The target is a bacterial DUF4926 domain-containing protein, or possibly one domain of it: MKLLDVVALLEDLPQLGLYCGQVGTIVEVYEPTVFEVEFSDTSGRAYAIETLQENQLMLLHHSPLEPKNLAVNIG

The starting binder is a nanobody (VHH) of 122 residues: QVQLVESGGGLVQAGGSLRLSCAASGRTSSIRSLAWFRRAPGKEREFVAAIFWKSGRIYYTDSVKGRFTISRDHAKNTVSLQMNSLRPEDTAVYYCAANFGMRDGIVTADSWGQGTRVTVSA

Predicted starting complex, target first:
Amino acid sequence: MKLLDVVALLEDLPQLGLYCGQVGTIVEVYEPTVFEVEFSDTSGRAYAIETLQENQLMLLHHSPLEPKNLAVNIG
Amino acid sequence: QVQLVESGGGLVQAGGSLRLSCAASGRTSSIRSLAWFRRAPGKEREFVAAIFWKSGRIYYTDSVKGRFTISRDHAKNTVSLQMNSLRPEDTAVYYCAANFGMRDGIVTADSWGQGTRVTVSA
């Protein structure tokens, strides 16, 4: 998993208001297995930004865009 | 652990500019991100802008987009906030904060500086 990958949450995290199946984008990489994940609604507004581990996430697909081309704040 | 010191506040006329700086010291390797918050008199602290330390991903609150620019300097362990087209409603104490997050649309942070005062006169 790398910066700008799209991921899905594999477990419920009710203490964070996050639930299995929610989709996010990796916005920072701290360790080989630790990531900051931005969760955005359908209008592109971020509603959660949390530090998560690789084993809590499923890779949905690699970003087709180069990181330098994704300059907009989607939420 | 991490010490944050803000500077650059002052009195400025509406339409003017100020540049705030936040210097980090101590265990700076624990910094994942840096953010600016502000507190106007009689109001609660509100989020202004944030930057992730490694990736450089940036967030702004809507009221400052296009007017404020956050930037980082890895060599100096500093984050700056360039504030242009200032308005009286930007008057507040501005706080630097470390390791911001968001839960249910509410931005949070782990560590806080002492603040620097910004006054924008009409």
């Amino acid at each position: 998993m790398k910066l700008l990958d799209v991921v899905a949450l594999l477990e419920d995290l009710p203490q964070l208001g996050l639930y299995c199946g929610q989709v996010g984008t990796i916005v920072e990489v701290y360790e080989p297995t630790v990531f900051e994940v931005e969760f955005s609604d359908t209008s592109g507004r971020a509603y959660a930004i949390e530090t998560l581990q690789e084993n809590q996430l499923m890779l949905l697909h690699h970003s087709p865009l180069e990181p330098k081309n994704l300059a907009v704040n989607i939420g | 652990q991490v010490q944050l010191v803000e500077s650059g506040g002052g009195l400025v006329q509406a339409g003017g500019s100020l540049r705030l700086s936040c210097a980090a010291s101590g265990r700076t390797s624990s910094i994942r991100s840096l953010a600016w918050f502000r507190r106007a008199p009689g109001k609660e602290r509100e989020f202004v802008a944030a930057i992730f330390w490694k990736s450089g991903r940036i967030y702004y609150t809507d009221s400052v987009k296009g007017r404020f620019t956050i930037s980082r300097d890895h060599a100096k362990n500093t984050v700056s906030l360039q504030m242009n087209s200032l308005r009286p409603e930007d008057t507040a104490v501005y706080y630097c904060a470390a390791n911001f997050g968001m839960r249910d649309g509410i931005v949070t942070a782990d560590s806080w500086g002492q603040g620097t005062r910004v006054t924008v006169s009409a």

Numbering runs sequentially along each chain and follows no antibody scheme. However plausible they look, all structures and binding effects here are computed, not measured.

The site lies mostly on the target's strands. It combines acidic side chains (E28, E36, E38, E50), hydrophobic ones (L3, V27, I49) and accessible backbone at Y47 and I49. The nanobody's CDR2 loop covers the area around target V27, E28 and E38, its CDR3 runs along target A46 to E50, and its CDR1 reaches target Y30 and T51. Each step makes one replacement in the reference, meaning the best design so far, and is judged against it.

If you make R57K in the starting binder, predicted binding to the target goes down. R57, in CDR2, rests against target V27 and forms a salt bridge with target E38. Lysine keeps the charge but is shorter and lacks arginine's flat guanidinium group. The variant cannot be placed reliably on the target, so we can only infer that positive charge alone is not enough here. The reference is unchanged.

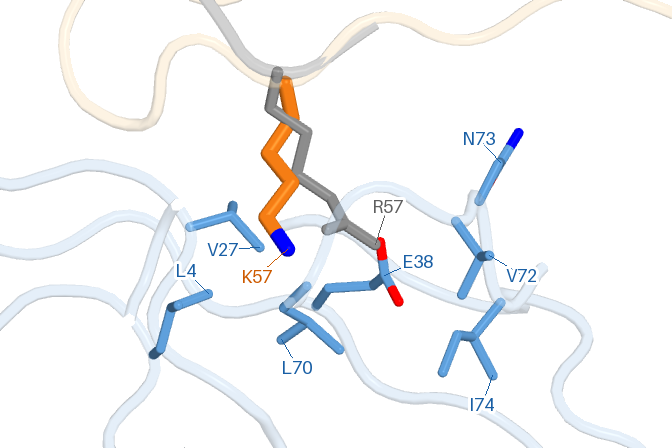
R57K laid onto the earlier pose, with the old side chain in gray, the new one in orange and target residues, including V27 and E38, in blue. Dashes in these pictures mark polar contacts in a single prediction; the text follows the consensus of the predictions, so the two can differ.

What R103T does to predicted binding is weaken it. In CDR3, R103 lies against target L16 and pairs its charge with target E50. Threonine is short and neutral, so it cannot form that salt bridge and may not reach the leucine, although there is no dependable model of its contacts. R103 stays.

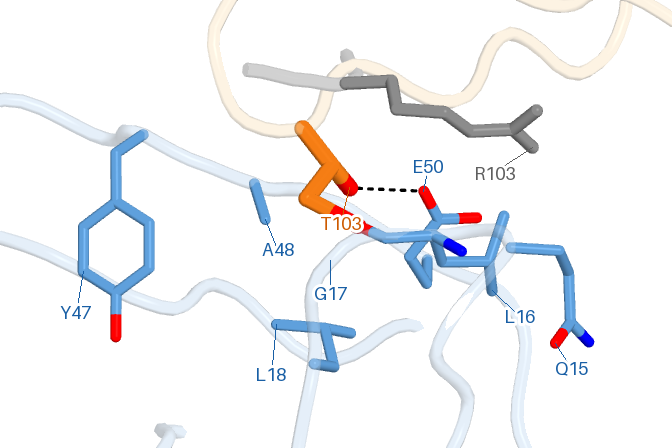
R103T, with target residues including L16, Y47 and E50.

R57W raises a flag for a possible loss of predicted affinity. Tryptophan gives up the salt bridge to target E38 and puts a rigid double ring where arginine touches target V27. The ring may be hard to accommodate, but the variant's placement is too uncertain to show this. The replacement is dropped.

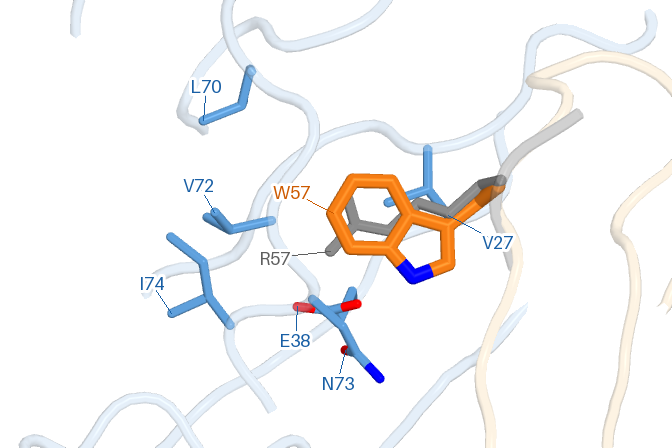
R57W overlaid on the earlier pose, near target V27 and E38.

It would seem that F52W leaves computed affinity for the target lower. F52, in CDR2, sits against target E28, E36 and I49. Tryptophan is also aromatic but needs more room, which suggests that space here is limited. No trustworthy pose is available to check that idea, and the reference keeps F52.

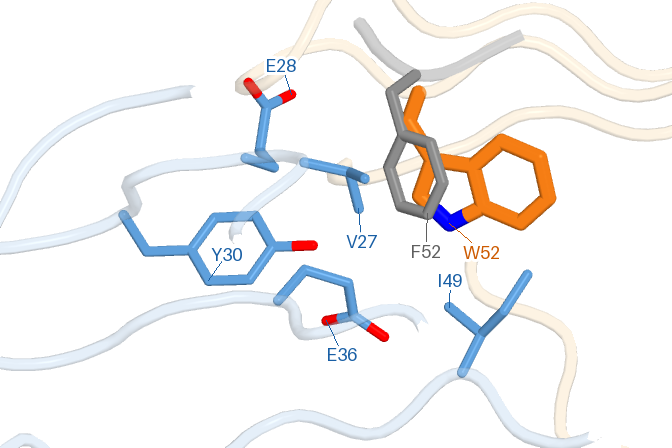
F52W superimposed on the earlier pose, among target E28, E36 and I49.

Evaluated with G105I, the binder is predicted to bind more weakly than the reference. G105, in CDR3, makes a backbone-to-backbone hydrogen bond with target Y47. Glycine can adopt backbone angles that are unfavorable for a branched residue such as isoleucine, so the loop may need that freedom. How the variant sits is unresolved, and G105 is retained.

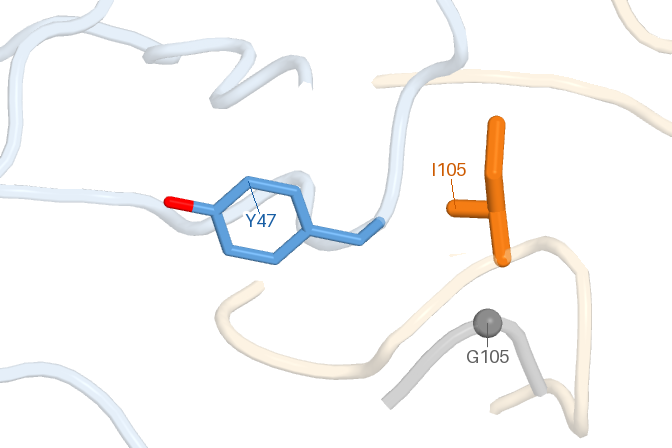
G105I laid onto the earlier pose, beside target Y47.

If you make G101D, modelled binding goes down. G101, also in CDR3, only grazes target I49, and the aspartate variant has no reliable pose. An added negative charge could be repelled by this acidic face of the target. The starting design remains the reference.

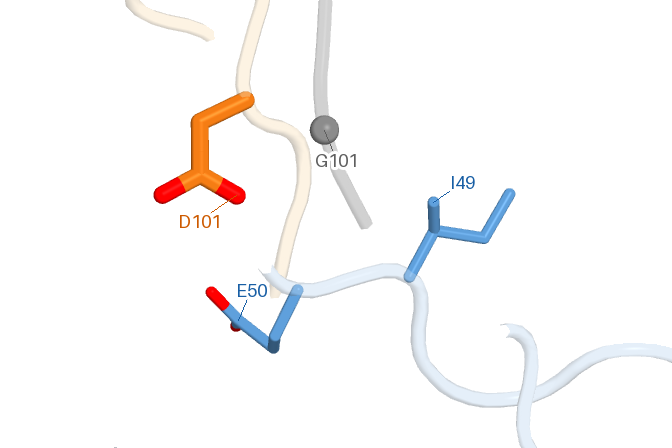
G101D overlaid on the earlier pose, with target I49 and E50.

What G101K does to predicted binding is strengthen it. Where glycine hardly meets the target, lysine forms a salt bridge with target E36 and a hydrogen bond to target T51. Read this together with the previous step: the position has room for a side chain, and the opposite outcomes suggest that it rewards positive charge with enough reach. G101K enters the reference.

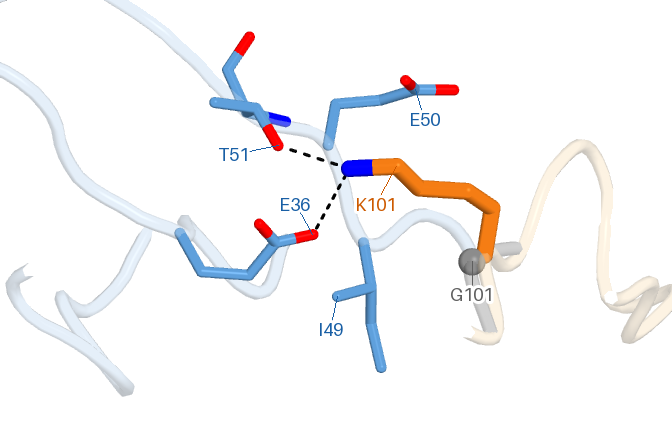
G101K, with target E36, I49, E50 and T51.

F52K raises a flag for a possible large loss of predicted affinity. In the new reference, F52 lies against target V27, E28 and E36. Lysine might look like a natural partner for those glutamates, yet the variant cannot be positioned with confidence. Since tryptophan also fares worse, the likely requirement is a flat, nonpolar surface of about phenylalanine's size. F52 stays.

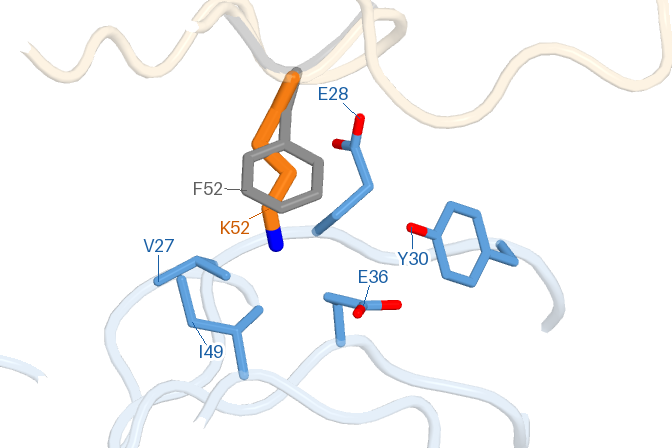
F52K superimposed on the earlier pose, among target V27, E28 and E36.

It would seem that R57Y leaves computed affinity about where it was. Tyrosine keeps the contact with target V27 and adds one with target L4. The salt bridge to target E38 goes, as does a hydrogen bond from binder S55 to target E28. New packing may roughly offset the lost polar contacts, which would mean that the salt bridge is dispensable. The replacement is not carried forward.

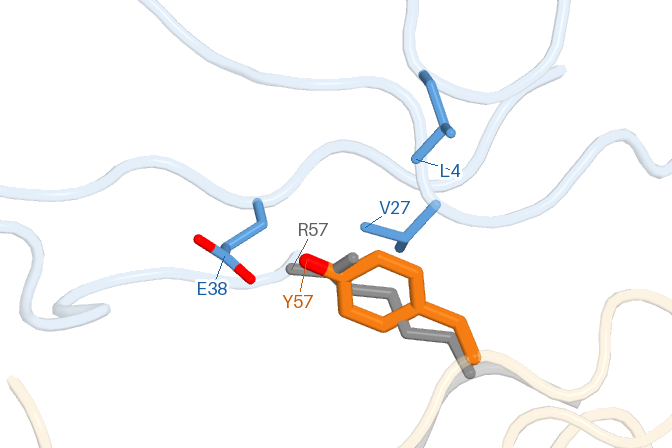
R57Y, with target L4, V27 and E38.

Evaluated with M102L, the binder is expected to bind about as strongly as the reference. At this CDR3 position, leucine lies along target A46, Y47, A48 and I49 just as methionine does, and the backbone hydrogen bond with target I49 persists. Either hydrophobic side chain appears to serve. Binder D104 and G105 do lose their backbone hydrogen bonds with target Y47, and the contacts do not explain why that costs so little. The reference keeps M102.

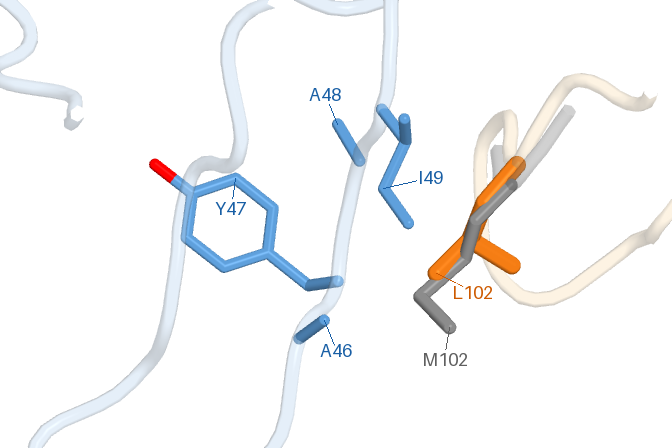
M102L, alongside target A46, Y47, A48 and I49.

If you make Y59H, predicted binding goes down sharply. Y59, in CDR2, hydrogen-bonds to target E38 while pressing against both that residue and target I49. Histidine can also form hydrogen bonds, but it is shorter and more polar, and may be unable to do both jobs at once. Without a credible pose, that remains an inference. Y59 is retained.

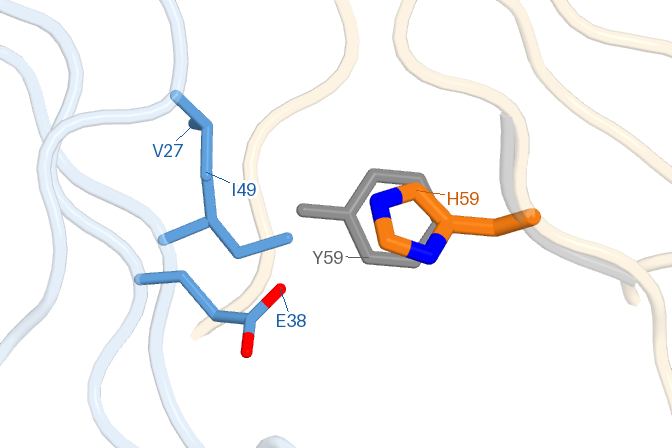
Y59H laid onto the earlier pose, near target V27, E38 and I49.

What R57I does to modelled binding is strengthen it. Isoleucine keeps the contact with target V27, while the salt bridge to target E38 and a hydrogen bond from binder S55 to target E28 disappear. The contacts alone therefore do not explain the gain. Perhaps a compact hydrophobic side chain fits against the valine with less loss of freedom than a long, flexible one. R57I joins G101K in the reference.

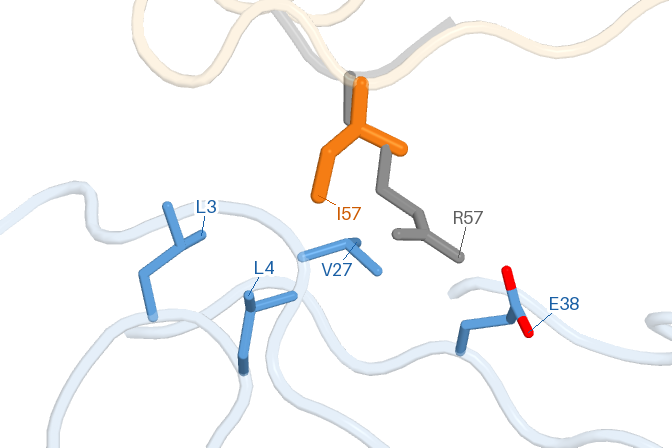
R57I, with target L3, L4, V27 and E38.

F100I raises a flag for a possible large gain in predicted affinity. F100, in CDR3, rests on target I49, whereas isoleucine only brushes target E36 and I49. Elsewhere, binder S55 regains its hydrogen bond to target E28. Because direct contact at position 100 becomes lighter, the benefit may be indirect, with the smaller side chain letting the neighboring loops settle better. The reference now carries R57I+F100I+G101K.

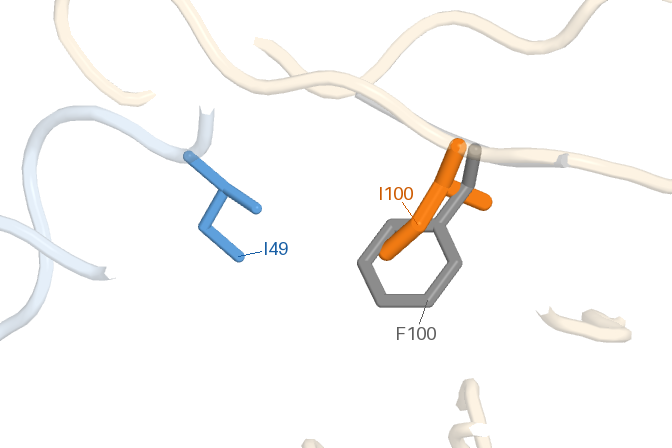
F100I, beside target I49.

It would seem that I100P leaves computed affinity far lower. I100 has only glancing contact with target E36 and I49, so there is little direct packing to lose. Proline, however, restricts the backbone and removes its amide hydrogen, which could distort CDR3 just before the stretch that lies along the target. The variant gives no firm pose to confirm this, and I100 stays.

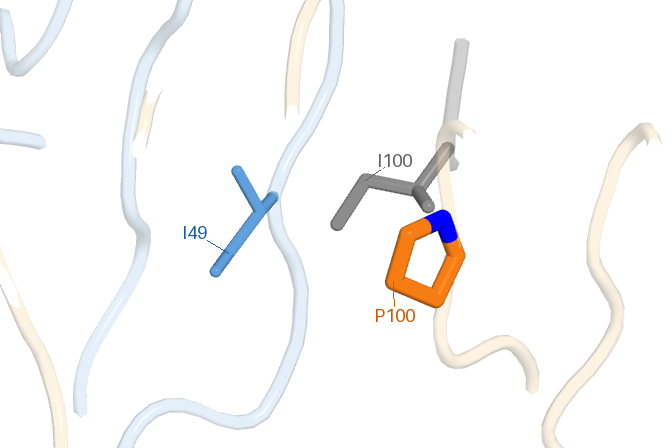
I100P, beside target I49.

Evaluated with I57F, the binder is predicted to bind more weakly than the reference. Phenylalanine touches target L3 and L4 as well as V27, the residue that isoleucine contacts, but binder F52 loses its own contact with target V27. The ring may gain its packing at a neighbor's expense, a reminder to look beyond the replaced residue. I57 is kept.

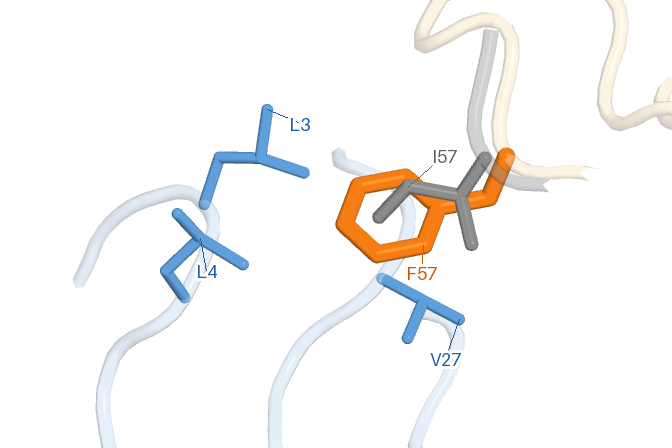
I57F, with target L3, L4 and V27.

If you make I57Y, predicted binding more or less stays put. Tyrosine adds target L4 to the contact with target V27, and binder S55 again loses a hydrogen bond to target E28, so the changes may cancel. Tyrosine has now tied with both arginine and isoleucine, although isoleucine outranks arginine. The ties are approximate and arise with different residues at binder position 100, so they cannot be chained together. The reference is unchanged.

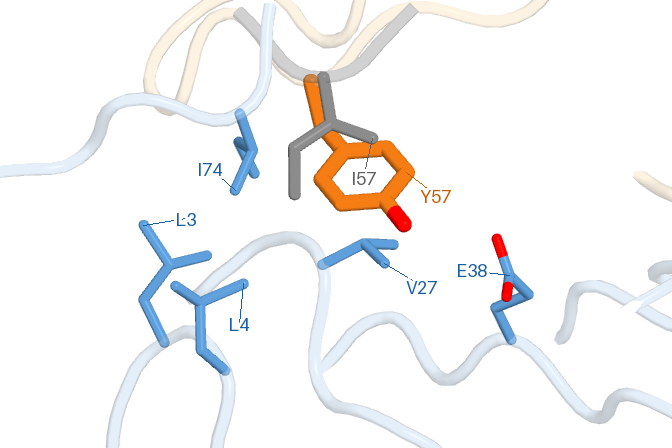
I57Y, with target residues including L4, V27 and E38.

What R32S does to modelled binding is leave it essentially as is. In this reference, R32 of CDR1 lies against target Y30 and no longer has the starting design's hydrogen bond to target T51. Serine also touches target Y30, and binder K54 picks up packing against target E28. Arginine's length and charge seem to add little here. R32S is not adopted.

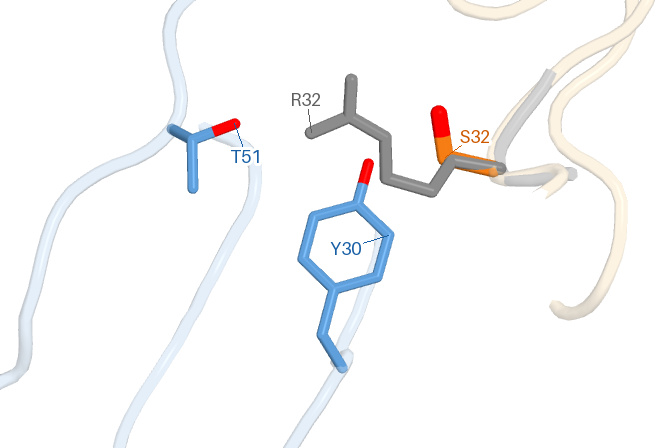
R32S, with target Y30 and T51.

The best design overall is R57I+F100I+G101K, which ranks far above the start in predicted binding and has a confidently modelled interface. Its sequence is: QVQLVESGGGLVQAGGSLRLSCAASGRTSSIRSLAWFRRAPGKEREFVAAIFWKSGIIYYTDSVKGRFTISRDHAKNTVSLQMNSLRPEDTAVYYCAANIKMRDGIVTADSWGQGTRVTVSA

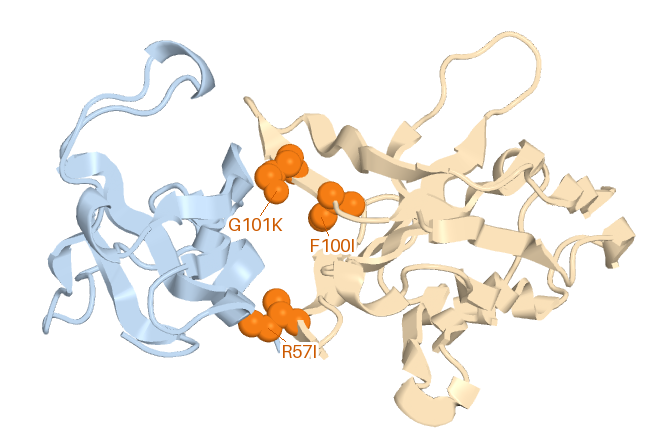
The final complex, with the target in pale blue, the binder in pale orange and the side chains of R57I+F100I+G101K as orange spheres.

Against this target, the predictions favor a CDR3 that pairs with exposed backbone and places positive charges beside particular glutamates. Binder M102 bonds through its backbone to target I49, and binder D104 and G105 do likewise with target Y47. Position 102 accepts methionine or leucine, and position 105 prefers glycine to isoleucine. Long, basic side chains suit binder positions 101 and 103, which reach target E36 and E50 respectively. Position 100 does best with isoleucine among the residues tried, despite making little contact.

In CDR2, the predictions favor phenylalanine at 52, tyrosine at 59 against target E38 and I49, and isoleucine at 57 against target V27, with tyrosine a comparable alternative there. Binder K54 and S55 hydrogen-bond to target E28, and framework D62 forms a salt bridge with target R45 in the final model, though no step tests these residues. Position 32 in CDR1 takes either arginine or serine.

The predictions disfavor aspartate at binder position 101, threonine at 103, tryptophan at 52, and lysine, tryptophan or phenylalanine at 57. They count most heavily against lysine at 52, histidine at 59 and proline at 100. Acidic as the site is, positive charge appears to help only at selected positions, and elsewhere the models favor a side chain of the right size and shape.